# Side-chain swaps in a nanobody against a DUF2488 family protein

The target is a DUF2488 family protein from Aphanocapsa feldmannii.

Target sequence: MGIYHFVAASERFLCEEEPLEELLRERTRNYAEHDKAIDFWLVRQPAFLESGAIGPEVDSVPRPAAALISTDRKFITFMKLRLEFVLRGCFEAPSDTIADALASIGN

Starting nanobody, numbered sequentially along the chain: QVQLVESGGGLVQVGGSLRLSCVVSGSIFSGYSPGWYRQAPGKRREMVADILSGDSPRYAGSVKGRFTISRDNAKKTSYLQMNNVKPEDTGVYYCRLLDPLSYWGQGTQVTVSS

Modelled complex:
């Protein structure tokens, strides 16, 4: 029952080529210091991209894909500007088409 | 470096019980979202249960009422209690940690025999 914002790209780009790990770890540390619940996730092979709910633009994202997902729209806007060449979007979950915003589909 | 190690798999008789454990080692551990997935031969890996950041456990329909996911943050461990197991529960069980990066264990085999 919420709106999730995302940037999506190949798993190689988001998880290997970009230095996102340190950025996300530092954001996690800041959240912990301020008693804030985690509201962002880096999901490999995200199920929502295959749901049909996002639209045909998902076909431009090479597979296997990854997505950085958050309920914080401003954070996703910042990440879109930083990364430039990622697909940005949003979706509501849970819904009839997306049961679990953070689920992966396996290999 | 975050590592996930599953344990507790093995052979179990139909109708029996088994408890899987996933121990997390590594540097960052906050309100993470543990999950359990499984893969039967010839099938895709599927979600079995998870605990998202909203704290309500979720289950695949095929295991609801029989399996229970839980976590022990002090021990950096998540558990999957499997009760009343069926032959279709056979497969490799993987734990996933979403904190907020995605991590996977190497898997533990569960075989249900009659």
């Amino acid at each position: 029952m919420g709106i999730y914002h995302f940037v999506a790209a190949s798993e190689r780009f988001l998880c290997e080529e970009e230095p996102l790990e340190e950025l996300l770890r530092e954001r996690t540390r800041n959240y912990a210091e301020h008693d804030k619940a985690i509201d962002f996730w880096l999901v490999r092979q995200p199920a929502f991209l295959e749901s049909g709910a996002i639209g045909p633009e998902v076909d431009s994202v090479p597979r296997p894909a990854a997505a950085l997902i958050s309920t914080d729209r401003k954070f996703i806007t910042f990440m879109k500007l930083r990364l430039e060449f990622v697909l940005r979007g949003c979706f509501e979950a849970p819904s009839d088409t997306i049961a679990d915003a953070l689920a992966s589909i396996g290999n | 470096q975050v590592q996930l190690v599953e344990s507790g798999g093995g052979l179990v008789q139909v109708g029996g019980s088994l408890r899987l454990s996933c121990v997390v080692s590594g540097s960052i551990f906050s309100g993470y979202s543990p999950g359990w997935y499984r893969q039967a031969p010839g099938k895709r890996r599927e979600m079995v249960a998870d605990i998202l950041s909203g704290d309500s456990p979720r289950y695949a329909g095929s295991v609801k009422g029989r399996f229970t996911i839980s976590r022990d943050n002090a021990k950096k461990t998540s558990y999957l209690q499997m009760n009343n197991v069926k032959p279709e529960d056979t497969g490799v069980y993987y734990c996933r940690l979403l904190d907020p990066l995605s991590y996977w264990g190497q898997g533990t085999q569960v075989t249900v025999s009659s």

All structures and effects on binding are computed rather than measured, and reflect how a structure prediction model rates the interface.

## Round 1: S33L, P100Y, L101P

The binder takes S33L in CDR1 with P100Y and L101P in CDR3, and the modelled interface deteriorates sharply. In the starting design, binder P100 rests against target T28, F40 and W41 and forms a backbone-to-backbone hydrogen bond with target L42. Binder L101 lies against target E21, L24 and L42, while binder S33 has no consistent partner.

The variant cannot be placed reliably on the target. Disturbing the CDR3 packing is a plausible cause, but the swaps cannot be judged separately.

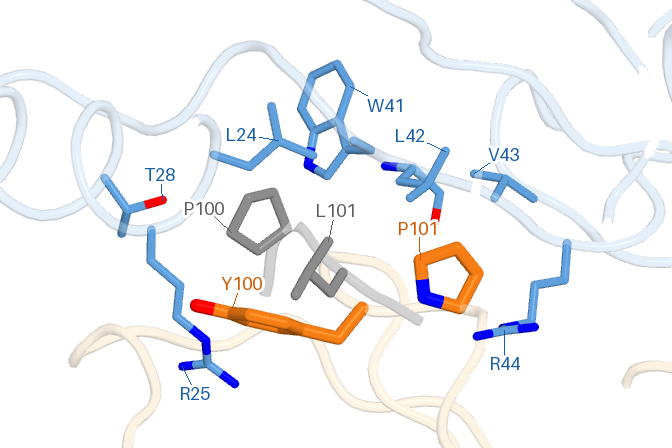
Binder L101P and P100Y overlaid on the earlier pose near target L24, T28, W41 and L42, with old side chains gray, new ones orange and target residues blue. The close-ups each come from a single predicted structure, whose polar contacts are dashed; the text follows the consensus of the predictions, so the two can differ.

## Round 2: P100M

With P100M alone, the binder scores far below the starting design. No dependable binding mode emerges. Methionine is hydrophobic but long and flexible, so proline may contribute a compact shape and a restrained backbone that suit pairing with the target strand at L42.

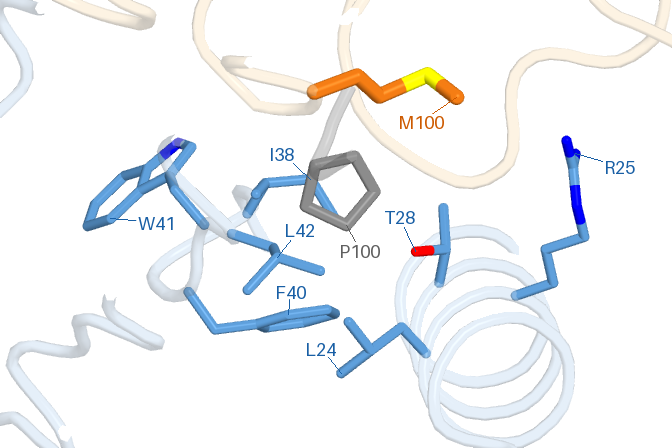
Binder P100M overlaid on the earlier pose beside target T28, F40, W41 and L42.

## Round 3: R96H

Swapping R96H into CDR3 leaves the modelled interaction about as strong as before. Binder R96 hydrogen-bonds to target S104 and the backbone of target L102, whereas the shorter histidine holds no lasting contact.

The binder shifts: its F29 meets target A32 and I38, and its M47 meets target G106. Binder Y37 loses its bond to target S104, binder L52 leaves target L102, and binder D50 moves away from the like-charged target D100. These gains and losses may cancel. The swap is not kept.

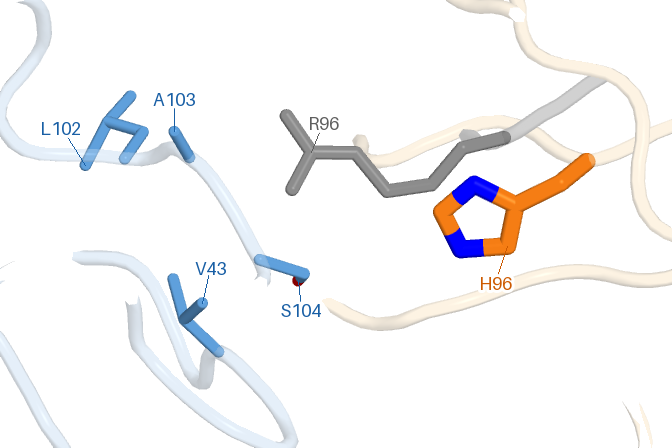
Binder R96H near target V43, L102, A103 and S104.

## Round 4: R58N, P100Y, Y103E

Combining R58N in CDR2 with P100Y and Y103E makes the modelled interaction much weaker. Binder R58 originally forms a salt bridge with target D100, and binder Y103 hydrogen-bonds to target R25. Neutral asparagine cannot keep that salt bridge, but with the proline also gone and no trustworthy pose, the cause stays unresolved.

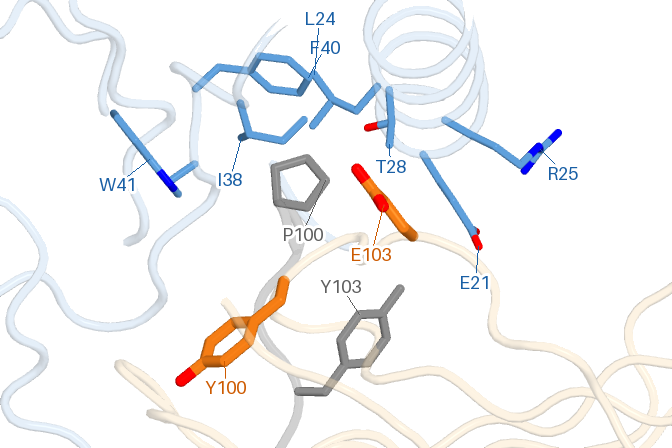
Binder P100Y and Y103E near target E21, R25, T28 and F40.

## Round 5: P100Y

On its own, binder P100Y scores far below the starting design. The prediction settles on no clear placement, suggesting that a large aromatic ring is a poor substitute for proline against target T28, F40 and W41. This swap could account for rounds 1 and 4, though that does not show their other swaps to be harmless.

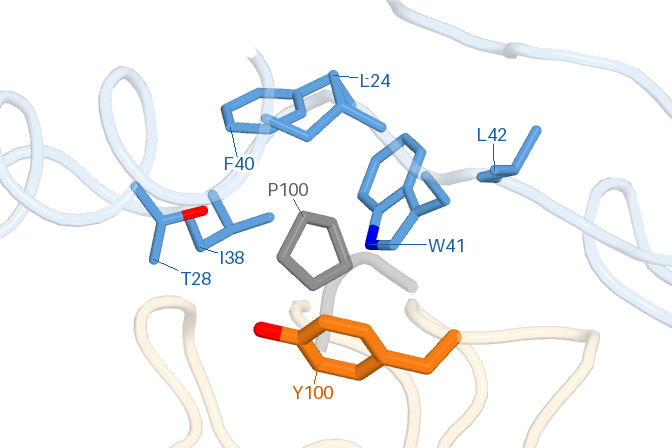
Binder P100Y overlaid on the earlier pose beside target T28, F40, W41 and L42.

## Round 6: S102D

The CDR3 swap S102D improves the modelled interface greatly. Serine hydrogen-bonds to the backbone of target L42 and leans on target R44. With aspartate, the binder's own backbone bonds to the backbone of target L42 and to the side chain of target R44. The new side chain bonds to the target R44 backbone, and packing extends to target V43.

Closer pairing with this strand probably explains the gain, even though binder L52 parts from target L102. This variant becomes the running best.

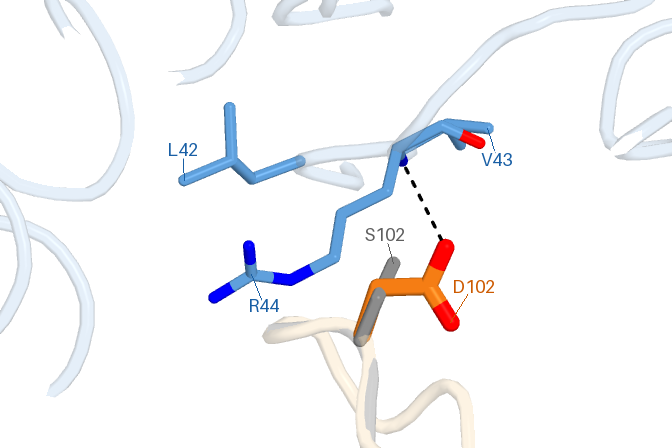
Binder S102D alongside target L42, V43 and R44.

## Round 7: P100Y

Adding P100Y to the new running best makes the modelled interaction much weaker. Tyrosine keeps the backbone bond to target L42 and the packing against target T28 and F40, but it leaves target W41 for L24 and R25 on the target helix. Binder F29, L101 and Y103 all lose their contacts with target R25, which suggests that the ring crowds its neighbours out.

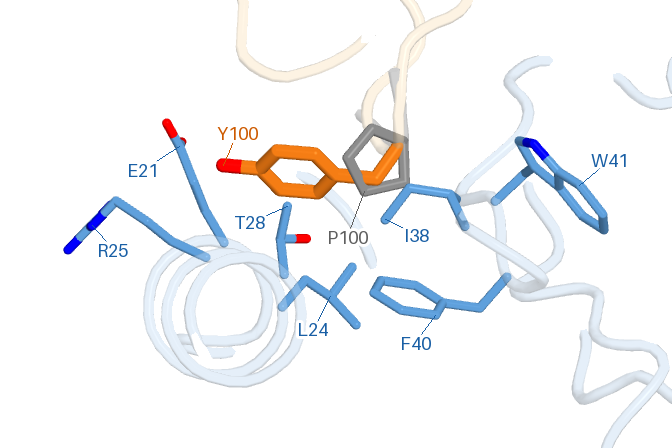
Binder P100Y among target L24, R25, T28, F40 and W41.

## Round 8: S27E, L98F, D102Q

When the binder receives S27E, L98F and D102Q, the modelled interface deteriorates severely. In the running best, binder S27 only grazes target R25, binder L98 nestles against target W41, V43 and L102, and binder D102 bonds along the target strand. The variant has no reliable pose. Phenylalanine may be too bulky for the leucine's site, but that swap is not isolated.

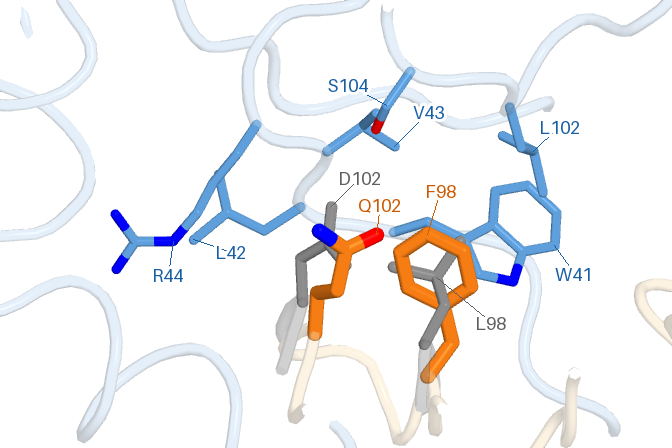
Binder L98F and D102Q near target W41, V43, R44 and L102.

## Round 9: S33I, D99T, D102Q

With S33I, D99T and D102Q, the binder scores above the running best. Neither binder S33 nor D99 has a persistent contact beforehand. Now I33 puts a hydrophobic side chain against target W41, and T99 brushes target T28. Binder Q102 keeps the packing against target V43 and R44 and the bond to the R44 backbone, but not the bonds made by aspartate's main chain.

Elsewhere, binder F29 trades target R25 for A32, and binder R58 loses its salt bridge to target D100. The added packing may help, though no swap can take sole credit. All three are carried forward.

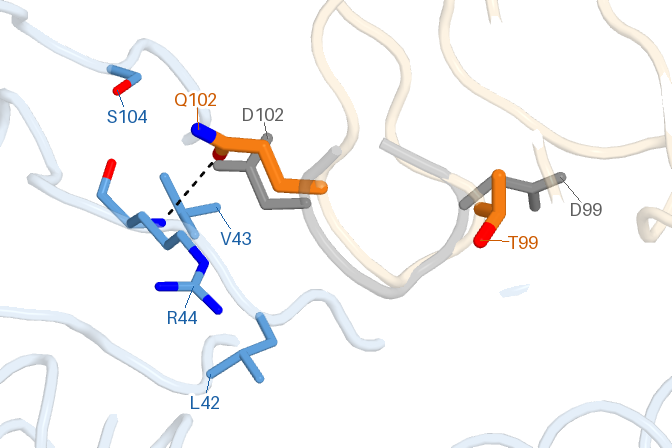
Binder D102Q and D99T with target L42, V43, R44 and S104.

## Round 10: Q102S

Q102S restores the binder's original serine, and the modelled interaction gets far weaker. The complex is no longer predicted with confidence. Aspartate and glutamine both reach the backbone of target R44, which the starting serine does not, so reach and hydrogen bonding seem to matter more here than negative charge.

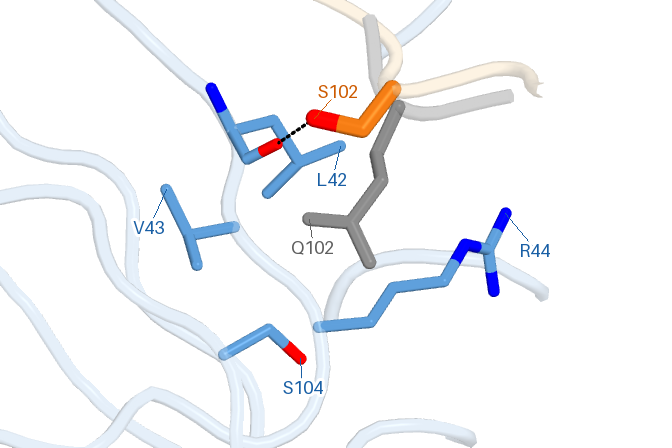
Binder Q102S beside target L42, V43 and R44.

## Round 11: G54D, P100Y, Q102D

A binder carrying G54D, P100Y and Q102D scores far below the running best. Binder position 54 has no regular partner before or after. Binder D102 bonds to target R44, and the salt bridge between binder R58 and target D100 returns.

Tyrosine, however, again turns toward target L24 and R25, giving up the proline's contacts with target I38 and W41. Binder I33, L101 and Y103 lose target W41, L24 and R25, respectively. The resemblance to round 7 points to P100Y as the likely cause.

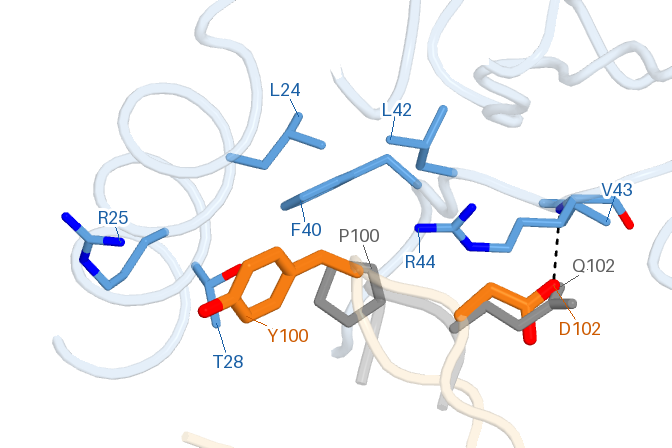
Binder P100Y and Q102D near target L24, R25, L42 and R44.

## Round 12: P100Y

Made alone on the running best, P100Y causes the modelled interface to deteriorate steeply. Proline here fits against target T28, I38, F40 and W41, while the tyrosine variant finds no convincing pose. The swaps from round 9 apparently do not make room for the ring.

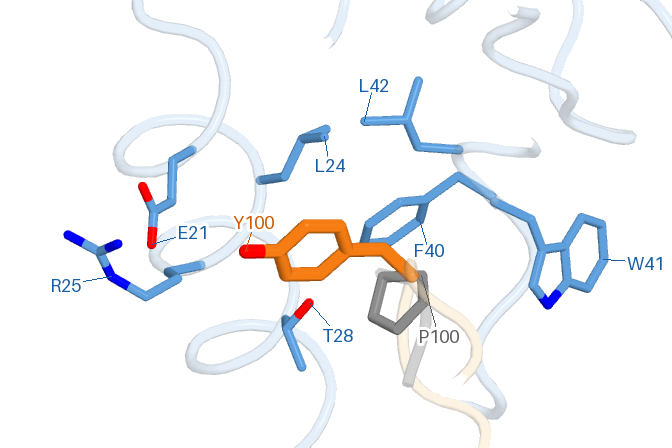
Binder P100Y near target R25, T28, F40 and W41.

## Round 13: G31D, P57T, P100Y

The modelled interaction becomes much weaker with binder swaps G31D, P57T and P100Y. Neither G31 in CDR1 nor P57 in CDR2 engages the target consistently, and the variant's placement is uncertain. Since P100Y alone produces a large loss, little can be learned about the other two swaps.

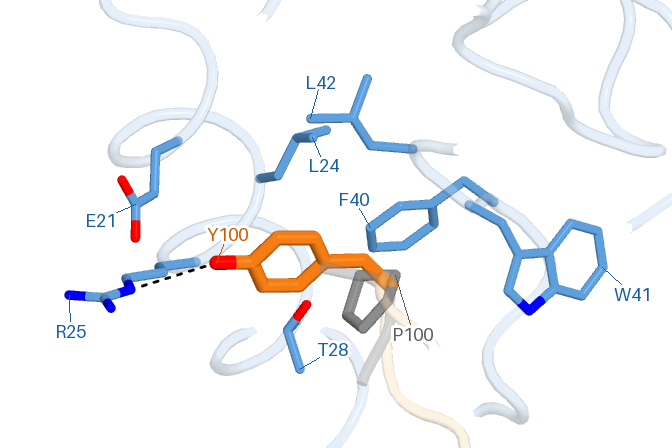
Binder P100Y with target L24, T28, W41 and L42.

## Round 14: P34M

The single CDR1 swap P34M scores far below the running best. Binder P34 has no stable contact with the target and the variant has no reliable pose, so contacts do not explain the result. An effect on the nanobody's own shape, perhaps on the position of its I33, is possible.

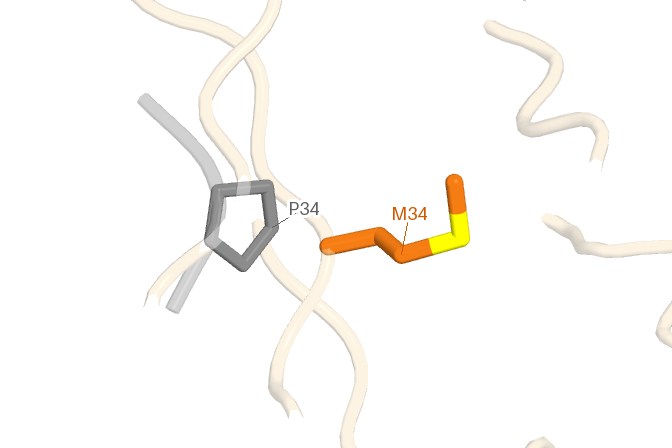
Binder P34M, with no target residue near enough to be drawn.

## Round 15: T99D, P100Y, Q102S

After the CDR3 swaps T99D, P100Y and Q102S, the modelled interface deteriorates heavily. Binder T99 only skims target T28, but P100 and Q102 hold the loop along the target strand. No credible pose results, as with either P100Y or Q102S alone. The effect of T99D cannot be separated from theirs.

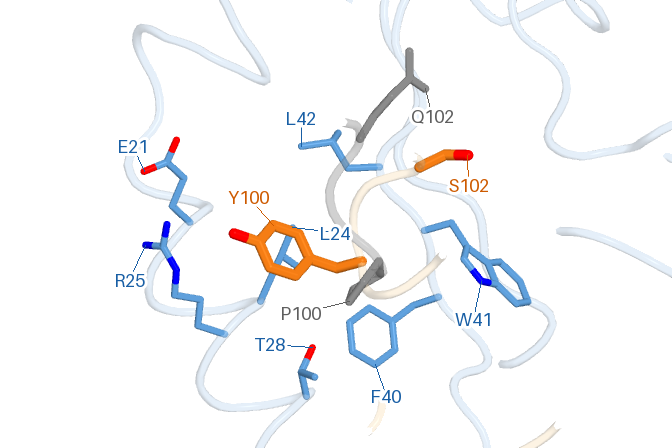
Binder P100Y and Q102S near target T28, F40, W41 and L42.

## Round 16: Y32S, P100Y, Q102S

Together, binder Y32S, P100Y and Q102S make the modelled interaction far weaker. The nanobody sits differently, with its S32 lightly touching target I38 and W41, where its Y32 had no lasting contact. Binder Y100 lies only against the target helix at L24, R25 and T28, without the backbone bond to target L42, and binder S102 is disengaged. Losing the strand pairing probably drives the drop.

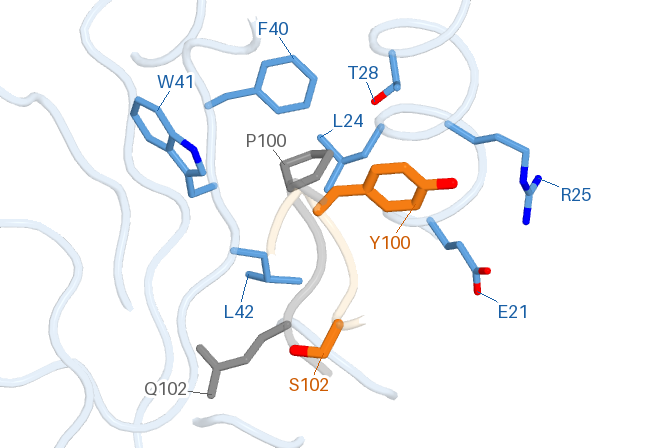
Binder P100Y and Q102S with target L24, R25, T28 and L42.

## Round 17: F29L, P100M, Q102V

The binder with F29L, P100M and Q102V scores far below the running best. Binder F29 normally covers target T28, A32 and I38, next to the proline's site. Leucine offers less surface, methionine lacks proline's rigidity, and valine's side chain cannot hydrogen-bond to target R44. Any of these may contribute, but the pose is too uncertain to tell.

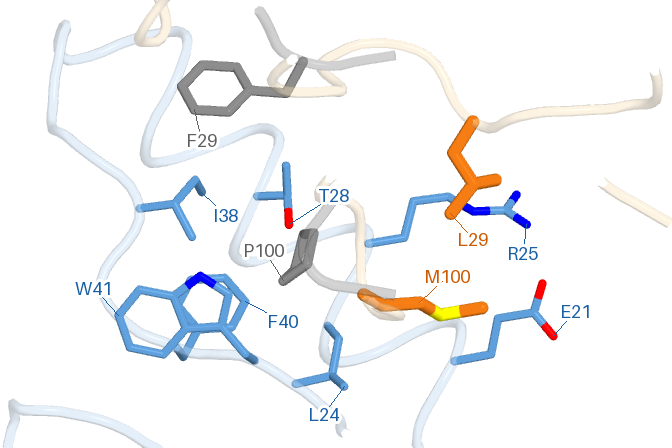
Binder P100M and F29L near target R25, T28, I38 and F40.

## Round 18: P100G

With binder P100G, the modelled interface deteriorates drastically. Glycine removes the ring that fits against target T28, I38, F40 and W41 and loosens the backbone, and no dependable pose remains. Excess bulk therefore cannot explain every loss at this position; proline's shape and stiffness probably both count.

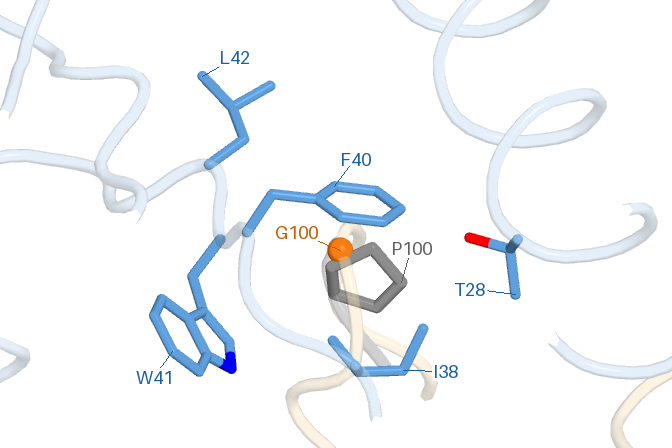
Binder P100G beside target T28, I38, F40, W41 and L42.

## The overall best design

The best design comes from round 9. It differs from the start by S33I, D99T and S102Q, scores far above it, and has a confidently predicted interface.

Final sequence: QVQLVESGGGLVQVGGSLRLSCVVSGSIFSGYIPGWYRQAPGKRREMVADILSGDSPRYAGSVKGRFTISRDNAKKTSYLQMNNVKPEDTGVYYCRLLTPLQYWGQGTQVTVSS

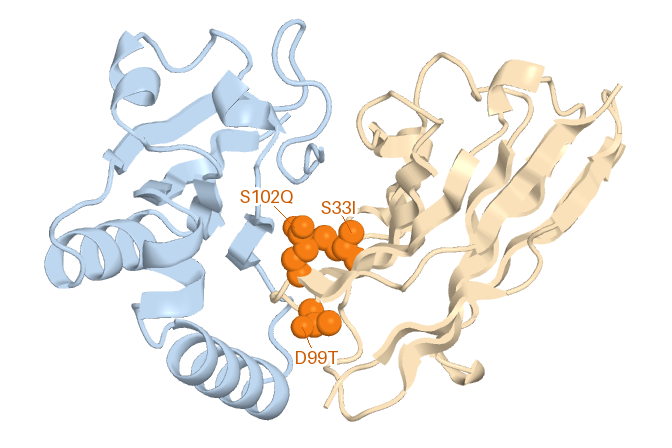
The whole final complex, with the target pale blue, the binder pale orange and the side chains changed from the start as orange spheres.

## What this target wants from a binder

The predictions favor a CDR3 that runs along the target strand from F40 to R44. Binder position 100 is best served by proline, packed between helix and strand with its backbone bonded to target L42. Binder position 102 suits a polar side chain that reaches the target R44 backbone, such as aspartate or glutamine.

Hydrophobic residues surround this core in the best model: binder L98 against target W41, V43 and L102, binder L101 against the target helix and L42, binder F29 against target T28, A32 and I38, and binder I33 against target W41. Binder Y103 adds a hydrogen bond to target R25. None of these is tested alone, so their individual importance is less certain. Binder R96 can become histidine with little predicted change in the starting design, and the best design does without the salt bridge to target D100.

The predictions argue against tyrosine, methionine or glycine at binder position 100, serine at 102 and methionine at 34, and more broadly against changes that trade contact with the target strand for contact with its helix.